Nanobody design against a Hyphomicrobiales flavin reductase

Target, flavin reductase from Hyphomicrobiales: MAEDEHSGPSLPKPSADQFKTSMRHLAGAVCVVTTGEGDQRTGFTATSVTALSADGPTIMTALNRGSSSWRALERGRHFCINILSAEHQAVAQSFSGFGGAQGADRYEGARWWQMETGGLALEGALASFDCELEEAIIHRSHAIVIGLVRTIATFDANEPLLYWRGAYRHLKA

Starting nanobody, numbered sequentially along the chain: DVQLQESGGGLVQAGGSLRLSCAASGSTGSINMIGWWRQAPGKEREFVARITRGGSTNLADSVKGRFTISIDSAENTLALQMNRLKPEDTAVYYCFALSKRPYWGQGTQVTVSS

The two are predicted to dock like this:
């Protein structure tokens, strides 16, 4: 029997605030996901990027379906995942909407090049993964997107940009 | 390290042809893909064409049927034959090589007048 949402002993759910507060303890590597074309290019800052399988290979991340990034990604069916170095905090902030940056404006202040599927790679990212959208799994307000990786470009940098407890962090190497 | 040097750019009328060349030197044995990207004013560098180590080619939709990418085995050079050029093909064309990391040439200007 499938575990139904409402049968058996009903345990209380944590509040949204408790969940958000607790999730701040999960340290994450900061990535920027780019999608869209030309004047409609957009993207978002993510800490939910993870390798899925070396067979493909495939990589995944999640995003809010209400975002311009979801609309552009769904339409164009491609995206590029950029793992940020410690020097890319301003890029991370721009793609999270800091200072009001939207759409193509988020790309200002950095240099980019188009990968084969159309997504934009950040010059100097620790790694850039050129993805075709292979599958999107809709769950409530979000989508989990699985990308088939076509090309990987790597740049030698000495440390990643991290996010932990609501702040950008750096390793001491 | 890999060094890339482009040649063959210039001014041409719409409908005309140009052939770009790229000479690669240095640690060329590690190159897994080599190709051409271009950048028009106010735009990012966009993909044009590439060849992988295995010989697989790919071209951007905007140039398919008009451009041909090849390696001249006698000269060990990468070439881009550009036919039926349009004003929208005007850009700086960069030779690009990907090993673990990307390498770029200095670029050659192609200008297509109407």
């Amino acid at each position: 029997m499938a575990e139904d949402e409402h049968s058996g002993p009903s345990l209380p759910k944590p509040s949204a605030d408790q969940f958000k507060t607790s999730m701040r303890h999960l340290a994450g590597a900061v990535c920027v996901v780019t999608t869209g074309e030309g004047d409609q290019r957009t993207g978002f800052t993510a800490t939910s990027v993870t390798a899925l399988s070396a067979d493909g290979p495939t990589i995944m991340t999640a995003l809010n379906r209400g975002s311009s990034s979801w609309r552009a990604l769904e339409r164009g069916r491609h995206f590029c995942i950029n793992i940020l170095s410690a020097e890319h905090q301003a890029v991370a902030q721009s793609f999270s909407g800091f200072g009001g940056a939207q759409g193509a404006d988020r790309y200002e202040g950095a240099r980019w090049w188009q990968m084969e599927t159309g997504g934009l790679a950040l010059e100097g990212a620790l790694a850039s993964f050129d993805c075709e959208l292979e599958e999107a799994i809709i769950h409530r307000s979000h989508a989990i997107v699985i990308g088939l990786v076509r090309t990987i470009a790597t740049f030698d940098a000495n440390e990643p940009l991290l996010y932990w407890r609501g702040a950008y962090r750096h390793l001491k190497a | 390290d890999v060094q890339l040097q482009e040649s063959g750019g210039g001014l041409v009328q719409a409908g005309g042809s140009l052939r770009l060349s790229c000479a690669a030197s240095g640690s060329t044995g590690s190159i897994n893909m080599i190709g051409w990207w271009r950048q028009a004013p106010g735009k990012e560098r966009e993909f044009v064409a590439r060849i992988t180590r295995g010989g697989s080619t790919n071209l951007a939709d905007s140039v398919k049927g008009r451009f041909t990418i090849s390696i001249d085995s006698a000269e060990n050079t990468l070439a881009l034959q550009m036919n039926r050029l349009k004003p929208e093909d005007t850009a700086v064309y960069y030779c690009f090589a990907l090993s673990k990391r990307p390498y770029w040439g200095q670029g050659t200007q192609v200008t297509v007048s109407s």

All structures and binding outcomes here come from computation, and none is measured.

1. The starting design serves as the template, the best design so far, and the first variant makes the edit M33H in CDR1. M33 only grazes the target's E116. The variant is expected to be a much weaker binder, and the template stays. No reliable complex emerges. A rigid, polar ring may fit this spot less well than a flexible, nonpolar chain, but the faint original contact does not explain so large an effect.

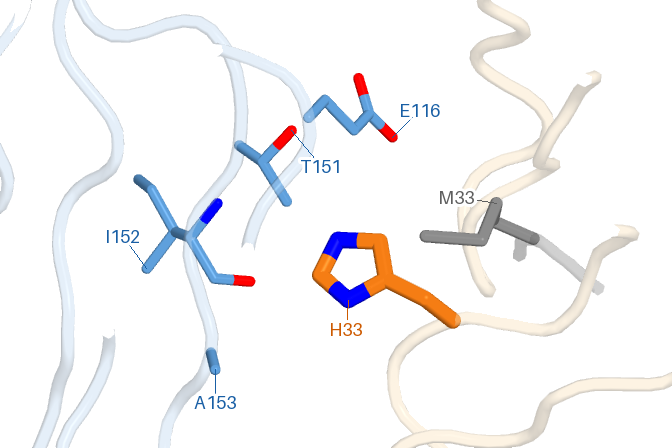
M33H near target residues E116, T151, I152 and A153, with the old side chain in gray, the new one in orange and the target's residues in blue. These views use one predicted model apiece and draw its polar contacts as dashes; the description keeps to bonds found in a majority of the models.

2. This variant combines G54N and S56R in CDR2 with P102V in CDR3. G54 and S56 have no consistent contact with the target, while P102 rests against its W113. Together the edits are expected to reduce affinity sharply, and all are dropped. The binder cannot be placed with confidence. Replacing a glycine or a proline can reshape a loop, but no single edit can be blamed.

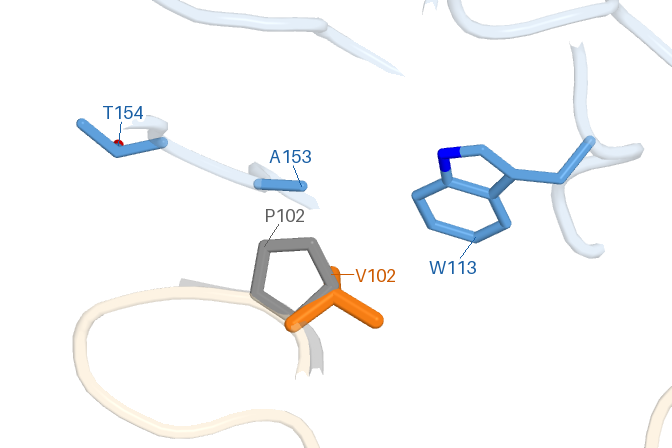
P102V with target residues W113, A153 and T154, the variant overlaid on the template's pose.

3. N58G removes a CDR2 side chain that hydrogen-bonds to E116, an acidic residue in a target loop. A much weaker binder is expected, so N58 stays. The model finds no dependable binding mode. Glycine cannot supply the side-chain hydrogen bond and also loosens the backbone, and either effect could contribute.

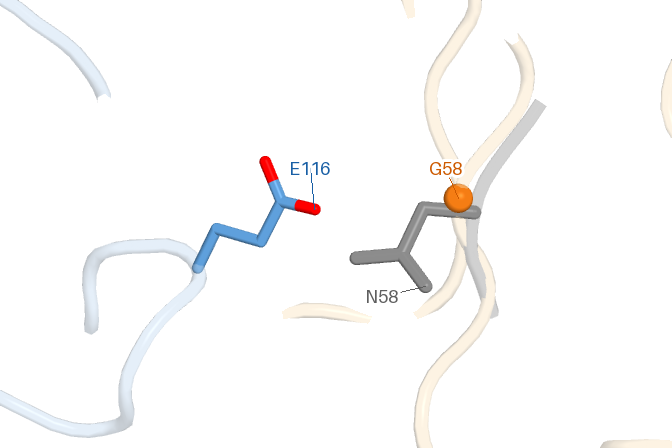
N58G beside the target's E116.

4. F96M changes a residue at the base of CDR3 that lies against W113, on a target strand. The edit is expected to enhance affinity greatly, and this variant becomes the template. M96 still meets W113, and the binder's R101 gains a backbone hydrogen bond with the backbone of the target's T154. Methionine probably adapts to the tryptophan more easily than a rigid phenyl ring does, letting CDR3 settle against the target.

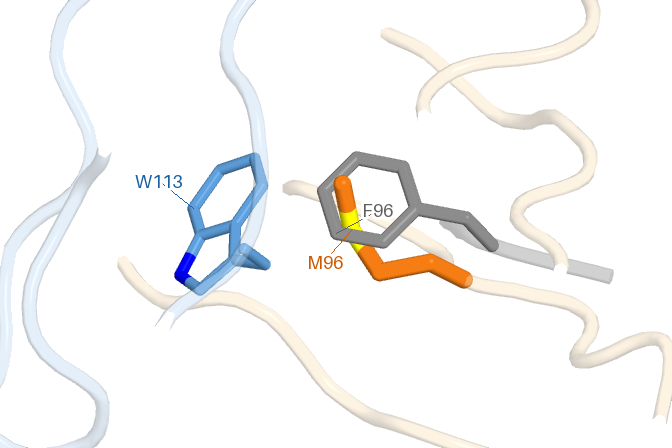
F96M beside the target's W113.

5. N58K puts lysine in place of the asparagine that hydrogen-bonds to the target's E116. Predicted affinity is essentially unchanged, and the template keeps N58. K58 lies along E116 and hydrogen-bonds to its backbone, with no salt bridge despite the opposite charges. Elsewhere, the backbone bond between the binder's R101 and the target's T154 is lost, so gains and losses may cancel.

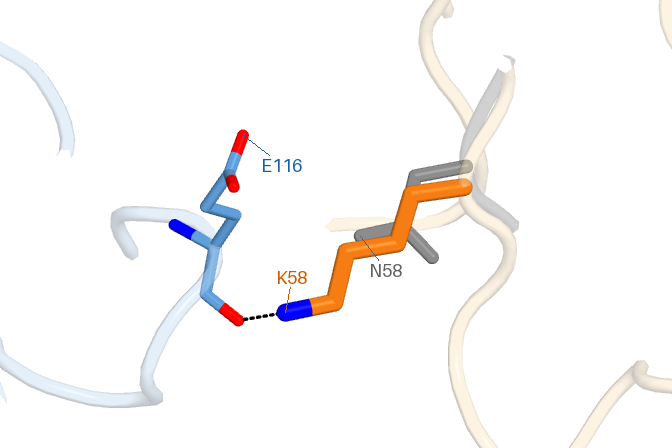
N58K beside the target's E116.

6. Here N58K comes with K100N and P102T in CDR3. In the template, N58 bonds to the target's E116, K100 pairs backbone to backbone with T154, and P102 leans on W113. The combination is expected to be a far weaker binder and is set aside. Its position on the target is uncertain. Since N58K alone is neutral, suspicion falls on the CDR3 edits. Both unsuccessful variants that replace P102 hint that its ring matters, though neither isolates it.

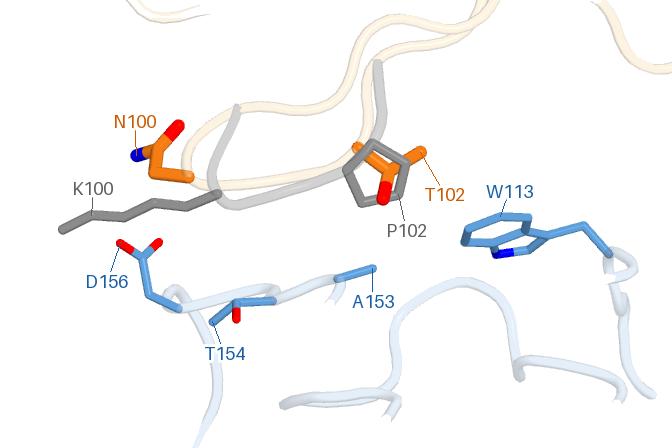
K100N and P102T with target residues W113, A153, T154 and D156, the variant overlaid on the template's pose.

7. The next edits are M33I, T52D and N58A. In this template M33 brushes the target's T151, T52 in CDR2 makes no regular contact, and N58 bonds to E116. The set is expected to reduce affinity greatly and is not kept. I33 lightly touches T151 and I152, D52 stays out of contact, and A58 only skims E116. The binder's R101 loses its hold on both T154 and F155. The missing hydrogen bond at 58 is a plausible cause, as with glycine, although the added negative charge may also count.

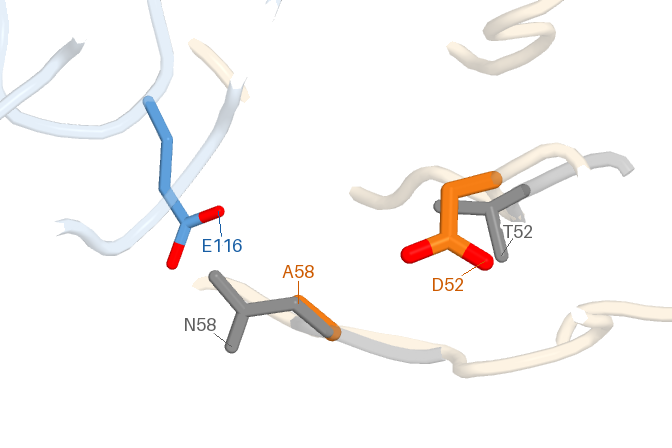
N58A and T52D with the target's E116, the template binder overlaid on the variant's pose.

8. R50W in CDR2 is joined by L98A and K100R in CDR3. R50 lies against the target's E116 and forms a salt bridge with it, L98 sits on A153, and K100 makes a backbone bond to T154. This variant is expected to be a much weaker binder, leaving the template as it is. No trustworthy pose is found. Tryptophan cannot form the salt bridge and alanine offers less nonpolar surface, but their effects cannot be separated here.

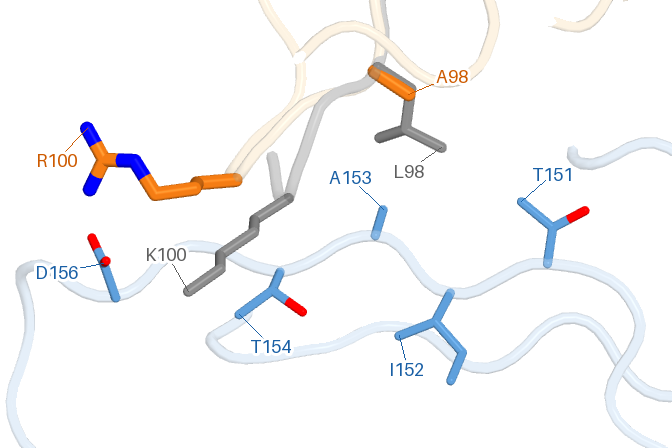
K100R and L98A with target residues T151, I152, A153, T154 and D156, the variant overlaid on the template's pose.

9. R101M replaces a CDR3 arginine that contacts the target's F155 and bonds through its backbone to T154. Affinity is expected to stay about level, and R101 is retained. M101 makes only glancing contact with T154 and D156, while the binder's K100 gains a backbone hydrogen bond to T154. That may compensate, and the charge at 101 appears dispensable.

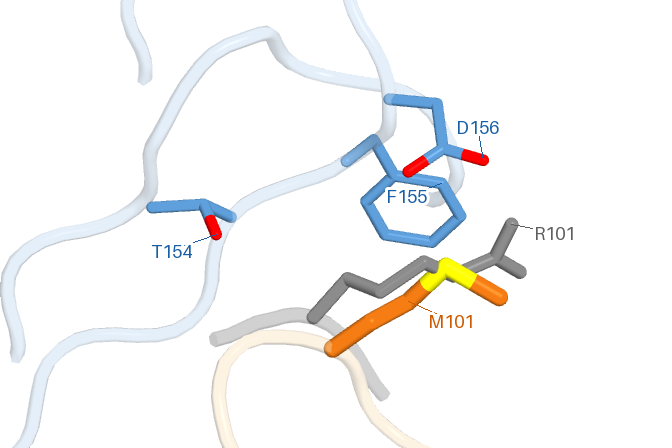
R101M near target residues T154, F155 and D156.

10. M96E puts an acid in place of the methionine that rests on the target's W113. The edit is expected to reduce affinity severely, so M96 remains. The complex is no longer modelled with confidence. Glutamate is about as long as methionine, which suggests that the problem is burying a charge against the tryptophan ring.

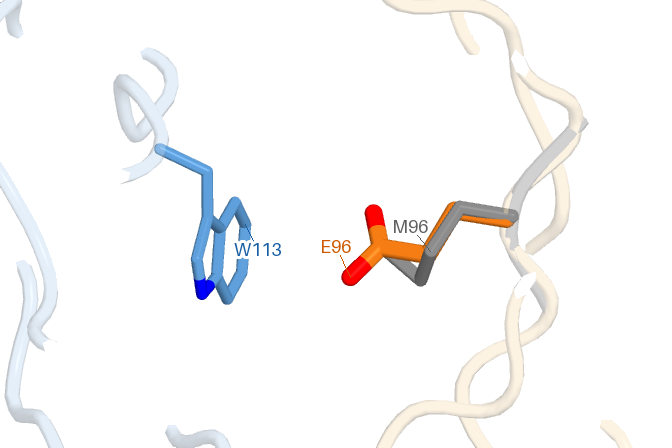
M96E with the target's W113, the variant overlaid on the template's pose.

11. L98F enlarges the CDR3 side chain that sits on the target's A153. A weaker binder is expected, and leucine stays. F98 reaches W113 as well as A153, and the binder's framework gains contacts: E44 with R41, F47 with Q114, and a hydrogen bond from W104 to E123. However, F47 leaves E116, and the hydrogen bonds from N58 to E116 and from R101 to T154 disappear. The larger ring seems to shift the binder, trading useful contacts for less useful ones.

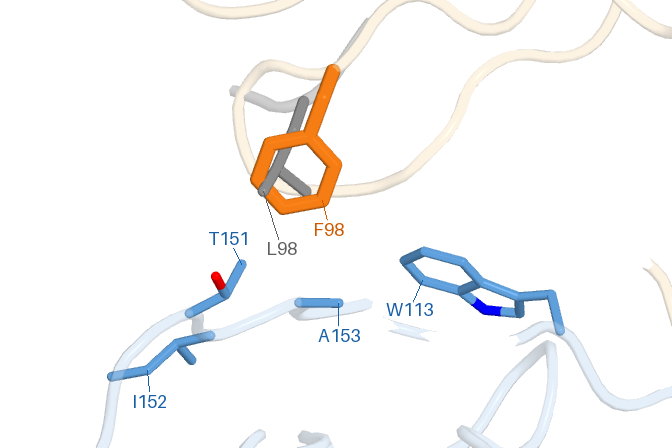
L98F among target residues W113, T151, I152 and A153.

12. This variant pairs N32K and M33I in CDR1 with N58K. N32 has no stable target contact, M33 brushes T151, and N58 hydrogen-bonds to E116. It is expected to be a stronger binder and becomes the template, with all three edits. K32 remains out of contact, I33 grazes T151, and K58 lies along E116 and bonds to its backbone. This time the binder's R101 keeps its bond to T154. Because N58K alone is neutral, the CDR1 edits probably contribute, individually or in combination, but their contacts do not show how.

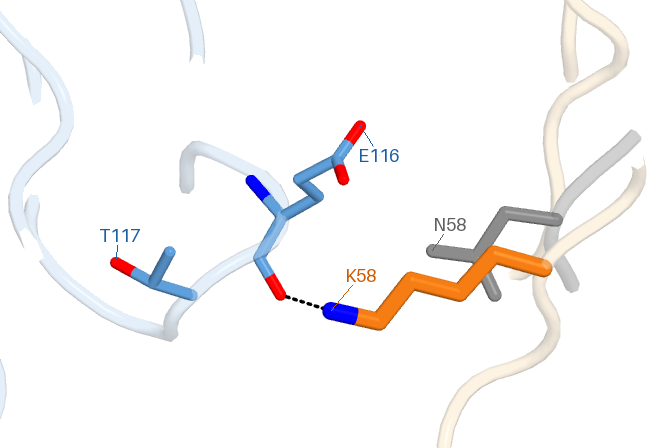
N58K near target residues E116 and T117.

13. R50H changes the arginine that forms the salt bridge with the target's E116. On its own, this edit is expected to reduce affinity greatly, and R50 is kept. H50 scarcely reaches E116, and the binder's F47 loses contact with that residue too. Histidine is shorter and mostly uncharged, so this position probably needs reach and positive charge.

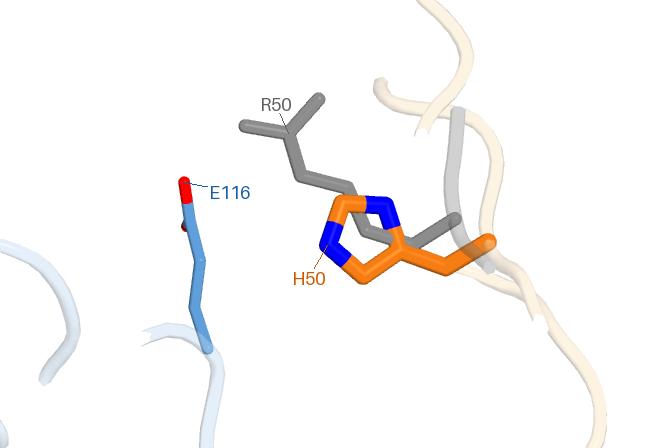
R50H beside the target's E116.

14. R50K, K58F and L98R are made together. In the template, R50 pairs its charge with the target's E116, K58 lies along E116 and bonds to its backbone, and L98 sits on A153. The result is expected to be a far weaker binder and is discarded. No convincing complex forms in the model. Phenylalanine cannot make the hydrogen bond, arginine brings charge to a nonpolar contact, and lysine may not reproduce the geometry of R50. Any of these could be responsible.

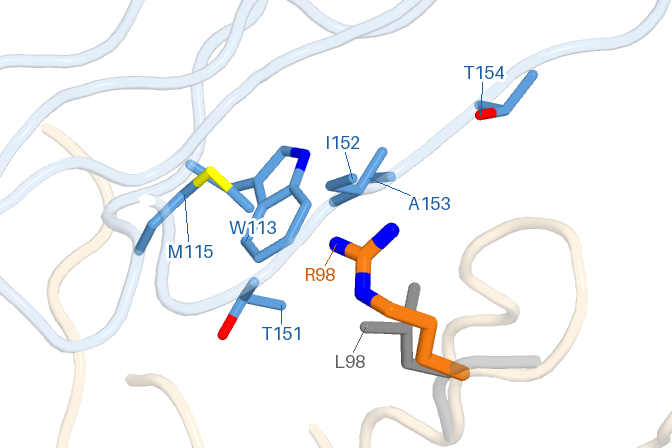
L98R with target residues W113, M115, T151, I152, A153 and T154, the variant overlaid on the template's pose.

15. S99V alters a CDR3 residue that has no lasting contact with the target. The edit is expected to enhance affinity and is carried into the template. V99 does not engage the target either, so contacts do not explain the gain. Valine favors an extended backbone and may help hold the neighboring L98 and K100 in place along the target strand.

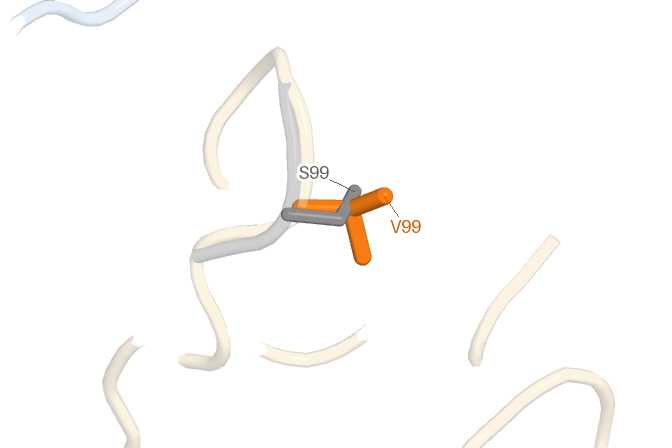
S99V, with no target residue near enough to be drawn.

16. K58H exchanges the lysine that lies along the target's E116 and bonds to its backbone. The variant is expected to be a weaker binder, so K58 stays. H58 still touches E116 and hydrogen-bonds to it, though the bond to its backbone is gone. A hydrogen bond alone evidently does not make the two equivalent, and the flexibility or charge of lysine may suit this acidic loop better.

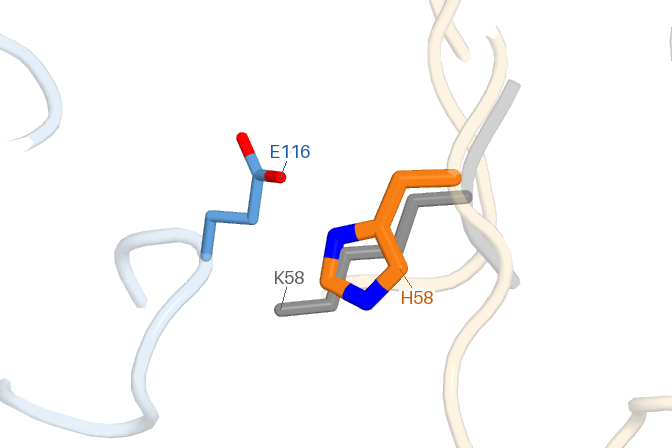
K58H beside the target's E116.

17. K100R swaps one basic residue for another where the binder's backbone bonds to that of the target's T154. No real change in affinity is expected, and the template keeps K100. R100 preserves the backbone bond, rests against T154 and adds a salt bridge with D156. That bridge may be too exposed to water to add much. The result also suggests that K100R is not the main problem in variant 8.

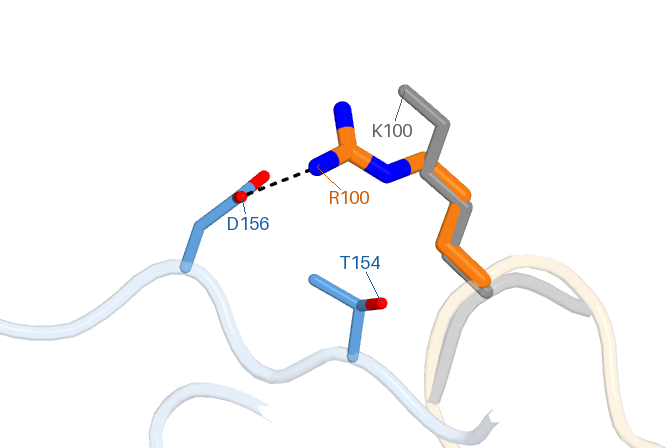
K100R near target residues T154 and D156.

The best design overall is variant 15, which carries N32K, M33I, N58K, F96M and S99V. It is expected to be a much stronger binder than the starting nanobody, and its interface is modelled with confidence.

Final nanobody: DVQLQESGGGLVQAGGSLRLSCAASGSTGSIKIIGWWRQAPGKEREFVARITRGGSTKLADSVKGRFTISIDSAENTLALQMNRLKPEDTAVYYCMALVKRPYWGQGTQVTVSS

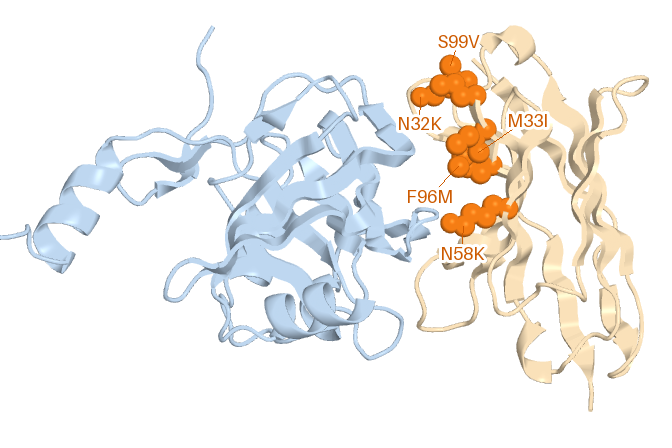
The whole final complex, with the target in pale blue, the binder in pale orange and the side chains that differ from the start as orange spheres.

The predictions favor a binder that surrounds the target's W113 with nonpolar surface, supplied here by W37, M96, P102, W104 and the side chain of R45. At position 96, flexible methionine is preferred to phenylalanine, and an acid should be avoided. The binder's W37, R45 and F47 also hydrogen-bond with the target's Q114, and E44 forms a salt bridge with R41 while touching W112 and L120. These framework positions are not varied, so their importance is inferred from the structure alone.

At the target's E116, the predictions favor arginine at binder position 50 and a hydrogen-bonding side chain at 58, either lysine or asparagine. Histidine at either position, or glycine at 58, is expected to reduce affinity.

Along the target strand from A153 to F155, they favor leucine over phenylalanine at binder position 98, with backbone hydrogen bonds from 100 and 101 to T154. The side chains at those two positions have some freedom, and an added salt bridge to D156 brings no predicted benefit. Valine at 99 and the combination of K32, I33 and K58 are also favored, while histidine at 33 is best avoided and P102 is safest left in place.